The starting design, a 75-residue helical minibinder, found no well-defined position on its target, a CYTH domain-containing protein from Clostridia. All structures were computed, and every effect on binding is a prediction rather than a measurement.

Target sequence: MKKTQIEIERKFIIEKPSLELLSTLDGYTESDIVQTYLSSEMRVTHRIRARSFRGVTVYTETKKTRVDKLSAIEEERKIDKVEYERLASLIAEGTRPIIKKRITLPYGDWLLEIDIYPEWTRTAILEVELASREEKPTFPDFIRVLTEVTGDKRYSNAGMSRAFPEEL

Starting binder sequence: QFTPKQRRIAKNVLKALEDPFLEAELEAKKSSGSSSDDEEEIFDALMAIAEKVLEATGRSELRDLVEAILRERLQ

Folding the sequences together gives this model.
Amino acid sequence: MKKTQIEIERKFIIEKPSLELLSTLDGYTESDIVQTYLSSEMRVTHRIRARSFRGVTVYTETKKTRVDKLSAIEEERKIDKVEYERLASLIAEGTRPIIKKRITLPYGDWLLEIDIYPEWTRTAILEVELASREEKPTFPDFIRVLTEVTGDKRYSNAGMSRAFPEEL
Amino acid sequence: QFTPKQRRIAKNVLKALEDPFLEAELEAKKSSGSSSDDEEEIFDALMAIAEKVLEATGRSELRDLVEAILRERLQ
Repeated sequence: MKKTQIEIERKFIIEKPSLELLSTLDGYTESDIVQTYLSSEMRVTHRIRARSFRGVTVYTETKKTRVDKLSAIEEERKIDKVEYERLASLIAEGTRPIIKKRITLPYGDWLLEIDIYPEWTRTAILEVELASREEKPTFPDFIRVLTEVTGDKRYSNAGMSRAFPEEL
Repeated sequence: QFTPKQRRIAKNVLKALEDPFLEAELEAKKSSGSSSDDEEEIFDALMAIAEKVLEATGRSELRDLVEAILRERLQ
């Protein structure tokens, strides 16, 4: 079933937290993600994702149309492995798959999504979905924000698939 | 009925319950010709966990919203 929704989020570069400590917290989850970008039009990204947890892999196809710095229209559907492999052969020229570990951690009314990239050893990206542009998220003490990169295309996964930024 | 903030919180609860693995497991049962009792048993188990998370976070009023979202995702 295809799902369409508006996604509003803020994105931050943070110091990489202790994963050993985080793994003891209630609601902690960890999954491995491979994202492959396909050819697309201006302001539209087209990607597939393989997300693995405890030996189970779920495959999705997503088209994301950027509305502004915080928001995008997201159309997503679940696909099977055969379709995933077919689409993966259509990887956009000049891109490489993005490989990351995603940690999710509830904090108050928020869900913290922390992406760990093999290219970086000291920093990570924190994403937080908002209900409105006016919401201001709060973070626990172990999250140290270095800078906000919301809307910075260099730190979008699509942008990083073309040119992965040097670590801060 | 439910505010955007309440919907975000409900969605976050379902994300924290590893929702993609639930979808994979239920889809496999549908493909194998599993009875509807098996699907409802899995759904009930996930709702029981979600209710505990909502209670622990003081958000028990969102139970029906979480249930509605979970049922909609599994269609």

## Mutant 1

Arg8Gln removed a positive charge from the binder's first helix, where no contacts could yet be assigned. The variant gained predicted affinity and became the working design. Gln8 lay against target Glu129, Leu130 and Ala131, suggesting that a shorter, neutral side chain settled more readily there.

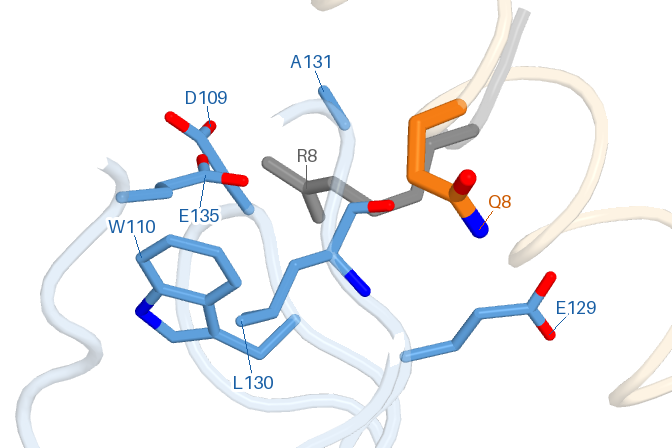
Arg8Gln (old side chain gray, new orange) near target Glu129, Leu130 and Ala131 (blue). Throughout, dashed lines are the polar contacts of just the one model drawn; the text counts only contacts that most of the models share.

## Mutant 2

Ile9Leu/Lys15Phe/Glu18Asn/Gln75Thr altered four binder positions. Ile9 had touched target Asp109, and Lys15 had met target Leu111, Glu113 and Glu129; Glu18 and Gln75 had grazed target Arg51 and Met1, respectively. Under these replacements, computed affinity moved sharply downward, and they were discarded. No reliable pose remained, and no single replacement could be blamed.

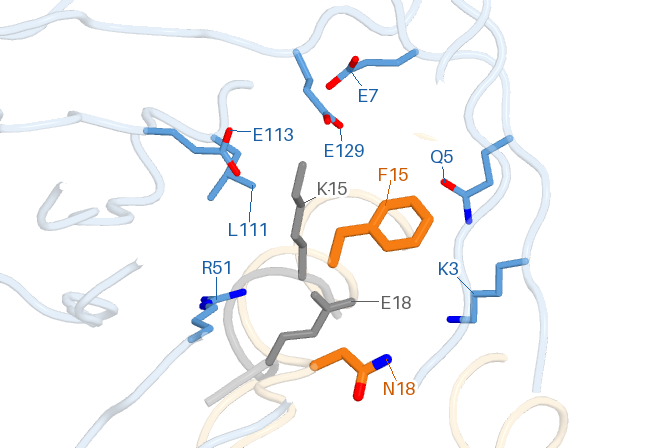
Lys15Phe and Glu18Asn with target Arg51, Leu111, Glu113 and Glu129.

## Mutant 3

Arg59His changed a binder loop residue that formed a salt bridge with target Asp109. The model indicated a stronger interface, and the replacement was kept. His59 hydrogen-bonded to Asp109, and binder Ala16, Val53 and Thr57 gained contact with target Pro106, although Lys5 and Gln8 lost some packing. The shorter side chain may have let both helices approach the proline.

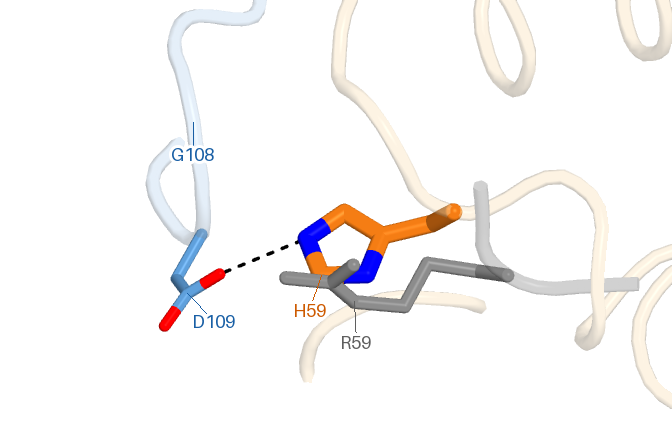
Arg59His beside target Gly108 and Asp109.

## Mutant 4

Phe21Trp enlarged a first-helix ring resting on target Val56. The variant was expected to roughly equal the working design in binding and was not retained. Trp21 reached target Arg54 as well as Val56, but the extra aromatic surface apparently added little.

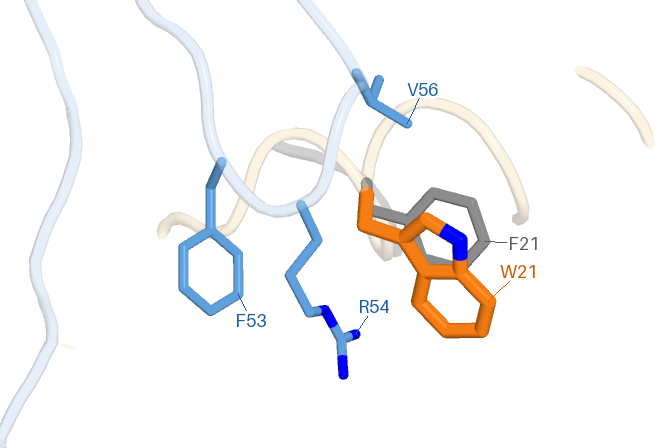
Phe21Trp with target Phe53, Arg54 and Val56.

## Mutant 5

Ala24His replaced a small first-helix residue that also touched target Val56. Predicted binding was on par with the working design, which kept alanine. His24 made no lasting contact, suggesting that this position contributed little.

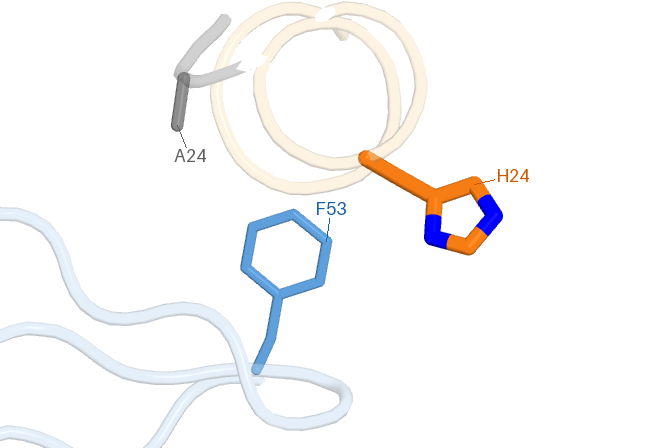
Ala24His near target Phe53, with the old binder laid onto the new pose.

## Mutant 6

Leu22Glu introduced an acid at a first-helix position with no persistent target contact. The variant behaved in the model as an improved binder and was carried forward. Glu22 lay against target Val58 and paired with target Lys78, so charge complementarity probably helped. Binder Asp19 also gained a salt bridge to target Arg51, Val53 reached target Asp26, and Glu23 took over from Pro20 against target Phe53.

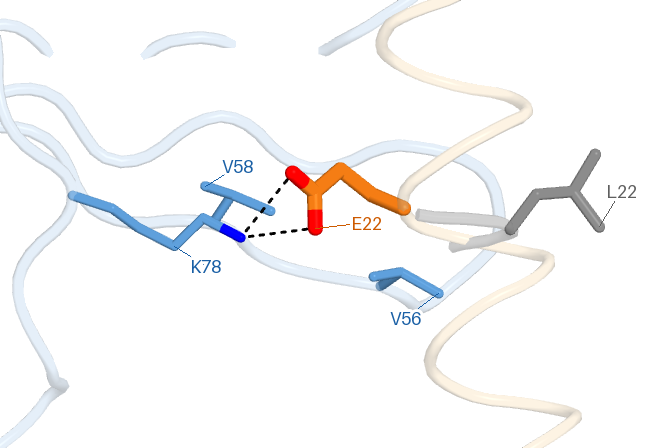
Leu22Glu with target Val56, Val58 and Lys78.

## Mutant 7

Val53Ile enlarged a second-helix residue touching target Asp26 and Pro106. The variant kept about the same predicted affinity and was not adopted. Ile53 met target Gly27 and Pro106 while binder Ala16 left the proline, apparently an even exchange.

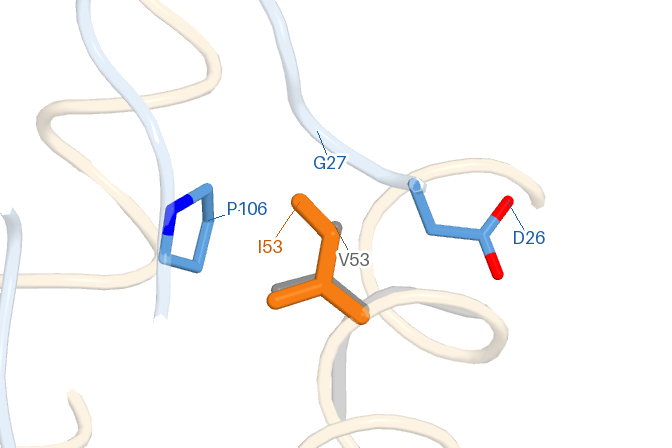
Val53Ile with target Asp26, Gly27 and Pro106.

## Mutant 8

Lys15Phe, now alone, replaced a first-helix lysine that lay on target Leu111 and paired with target Glu113 and Glu129. Computed affinity hardly moved, and lysine stayed. Phe15 kept the Leu111 contact without the salt bridges, and binder Lys5 reached target Ala131. Nonpolar packing may have offset the lost charge pairs.

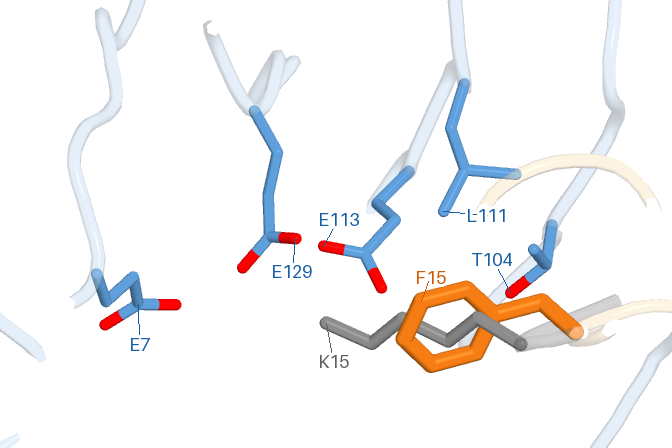
Lys15Phe with target Leu111, Glu113 and Glu129.

## Mutant 9

Lys15Leu/Glu22Pro/Leu26Ile/Thr57Ser changed the same lysine and three other interface residues. Glu22 had engaged target Val58 and Lys78, Leu26 target Val56, and Thr57 target Pro106, Tyr107 and Gly108. The model indicated a greatly weakened interface, and the set was dropped. The binder no longer had a defined placement. Proline may have distorted the first helix besides removing a salt bridge, but its effect was not isolated.

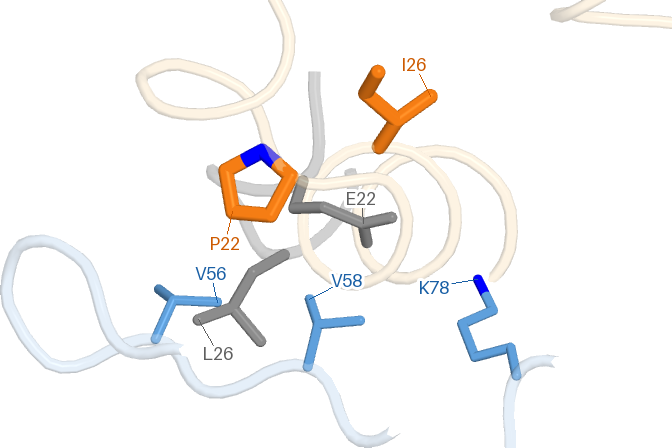
Glu22Pro and Leu26Ile with target Val56, Val58 and Lys78.

## Mutant 10

Ser35Gly altered a binder loop residue with no stable target contact. The variant was expected to match the working design and was set aside. Gly35 likewise had no partner, and any added flexibility seemed unimportant.

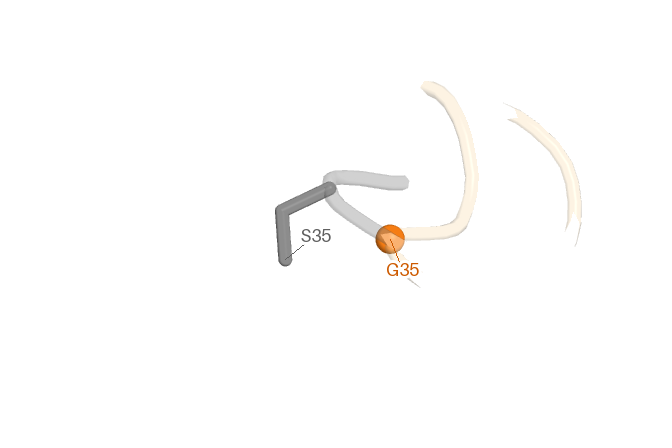
Ser35Gly, with no target residue close enough to draw.

## Mutant 11

Glu18Tyr replaced a first-helix acid that made no consistent contact with the target. Predicted binding was comparable to that of the working design, so glutamate remained. Tyr18 leaned on target Arg51; the contacts did not explain why this brought no gain.

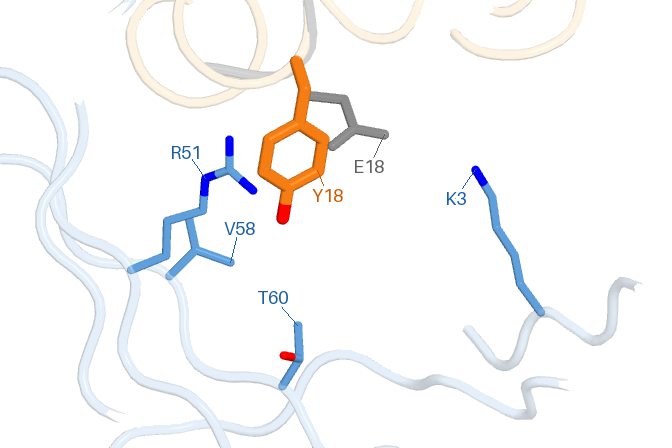
Glu18Tyr with target Lys3, Arg51, Val58 and Thr60.

## Mutant 12

Ile9His put a polar ring where the first helix rested against target Asp109. The variant behaved in the model as a compromised binder and was rejected. His9 only brushed target Gly108 and Asp109. Binder Asn12 lost its hydrogen bond to the Asp109 backbone, and Lys5 its packing against target Glu135. Isoleucine's branched, nonpolar shape probably seated this end of the helix better.

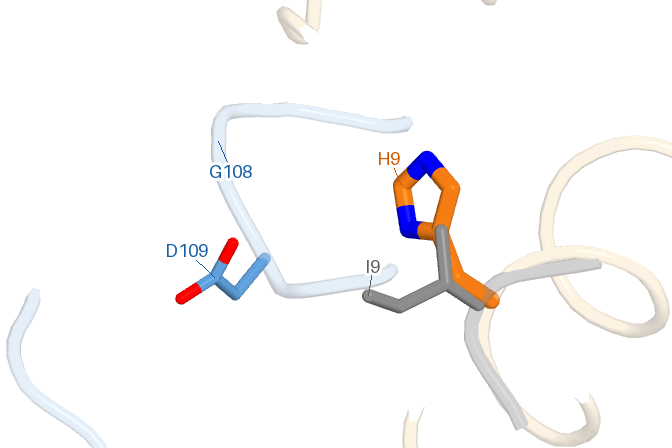
Ile9His beside target Gly108 and Asp109.

## Mutant 13

Lys52Ala shortened a second-helix residue that skimmed target Asp26. The variant kept its predicted affinity and was not taken forward. Ala52 made similarly slight contact, implying that the lysine had offered little.

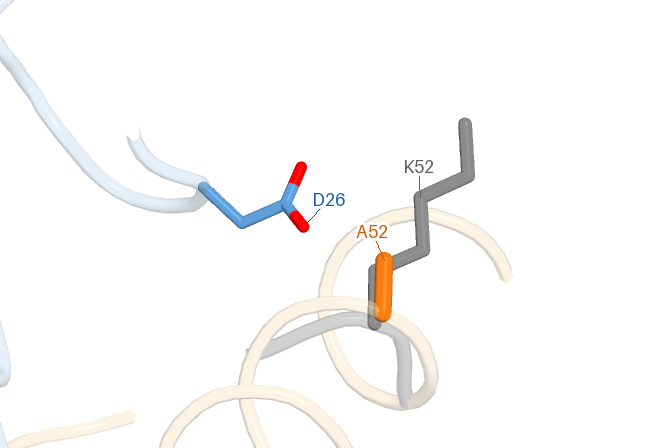
Lys52Ala near target Asp26.

## Mutant 14

Gln8Arg/Asp19Phe/Glu22Val/Val53Tyr spanned both helices. Gln8 had contacted target Glu129 to Ala131, Asp19 target Arg51 and Phe53, Glu22 target Val58 and Lys78, and Val53 target Asp26 and Pro106. Computed affinity moved downward, and the working design stood.

In a shifted pose, Arg8 paired with target Glu135 and Tyr53 still met Pro106, but Phe19 and Val22 had no steady partners. Losing both acids' salt bridges may have outweighed the new contacts, although the replacements could not be judged separately.

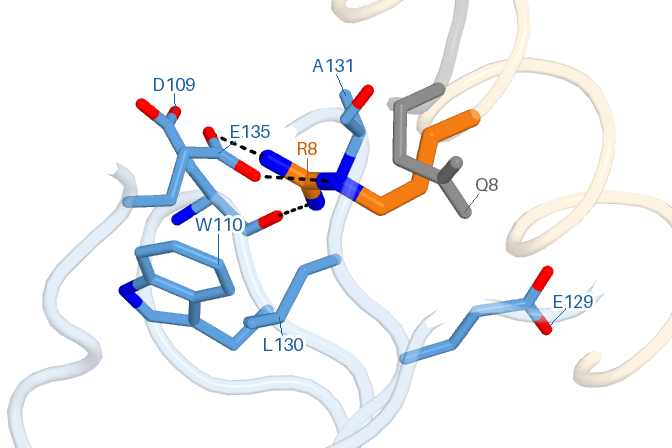
Gln8Arg with target Asp109, Trp110, Leu130, Ala131 and Glu135.

## Mutant 15

Lys30Ala/Ile42Val/Lys52Arg/Val53Ile combined four helical replacements. Lys30 and Ile42 had lacked steady contacts, Lys52 had grazed target Asp26, and Val53 had touched target Asp26 and Pro106. The model indicated a stronger interface, and all four entered the working design.

Arg52 formed a salt bridge with Asp26, Ile53 met target Gly27 and Pro106, and binder Lys15 gained a salt bridge to target Glu7. Ala30 and Val42 remained unengaged. The new charge pairs plausibly helped, but only Val53Ile had been tested alone, without a clear effect.

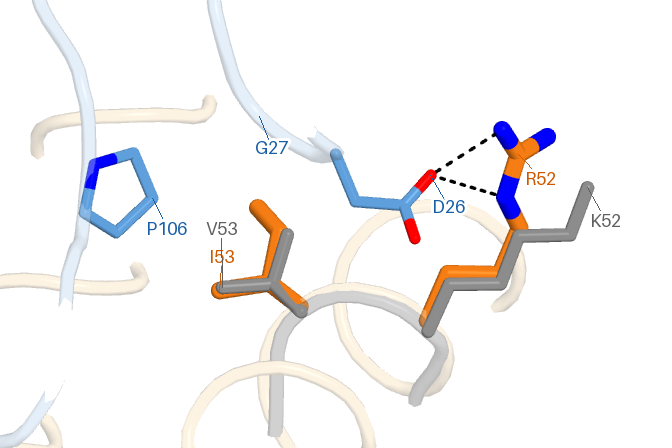
Val53Ile and Lys52Arg with target Asp26, Gly27 and Pro106.

## Mutant 16

Asp19Val removed the first-helix acid that paired with target Arg51 and lay against target Phe53. The variant was expected to fall far short of the working design and was discarded. Val19 held no lasting contact and the binder took a different pose, suggesting that the aspartate had helped fix its orientation.

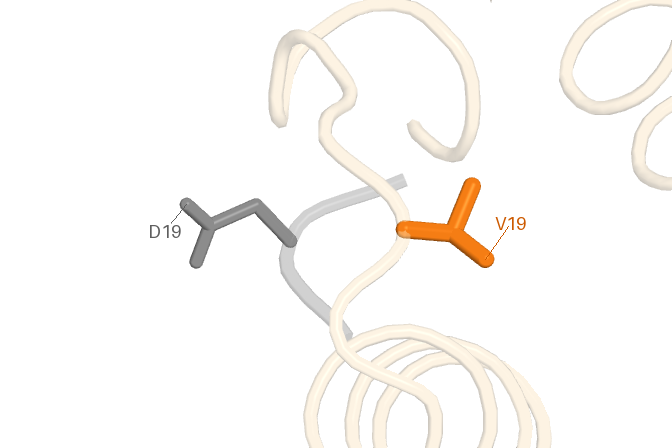
Asp19Val, with the old binder laid onto the new pose and no target residue close enough to draw.

## Mutant 17

Pro4Ile changed a residue at the start of the first helix, in slight contact with target Ala131. Predicted binding was on par with the working design, and proline stayed. Ile4 sat more fully against Ala131. Binder Lys5 gained a salt bridge to target Asp109 while Lys15 lost its bridge to target Glu7, changes that may have cancelled.

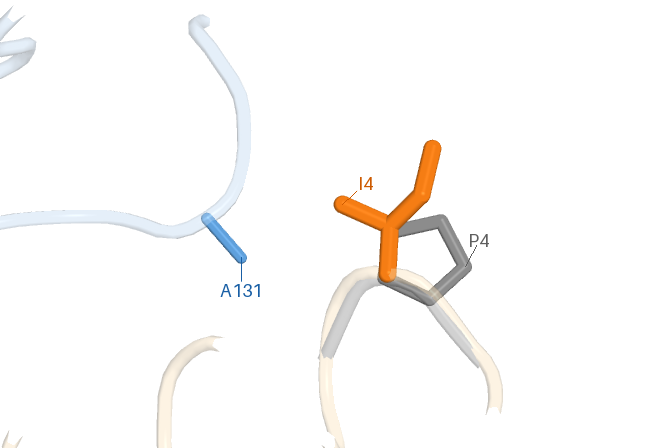
Pro4Ile near target Ala131.

## What the predictions favored

The best design was mutant 15, which carried Arg8Gln/Leu22Glu/Lys30Ala/Ile42Val/Lys52Arg/Val53Ile/Arg59His relative to the start. It was predicted to bind far better than the starting design, through a confidently modelled interface.

Final binder sequence: QFTPKQRQIAKNVLKALEDPFEEAELEAKASSGSSSDDEEEVFDALMAIAERILEATGHSELRDLVEAILRERLQ

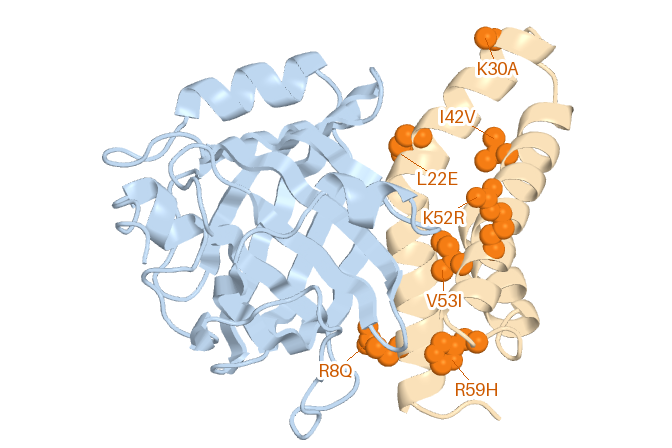
The final complex, with the target pale blue, the binder pale orange and side chains differing from the start as orange spheres.

The predictions favored a first helix whose charges complemented the target's strands. Acids at binder positions 19 and 22 met target Arg51 and Lys78, and single replacements supported both. Binder Lys11 and Lys15 faced target Glu129, although position 15 also accepted phenylalanine against target Leu111. Neutral glutamine was preferred to arginine at position 8, and isoleucine to histidine at 9.

On the second helix, binder Ile53 and Thr57 covered target Pro106, with valine serving about as well at 53. Arg52 paired with target Asp26, though it was favored only as part of a group. In the following loop, histidine at 59 suited target Asp109 better than arginine did.

Extra aromatic bulk at binder positions 18 and 21 brought no predicted gain. The predictions argued against trading the acids at 19 and 22 for nonpolar residues, against histidine at 9 and, less certainly, against proline in the middle of the first helix.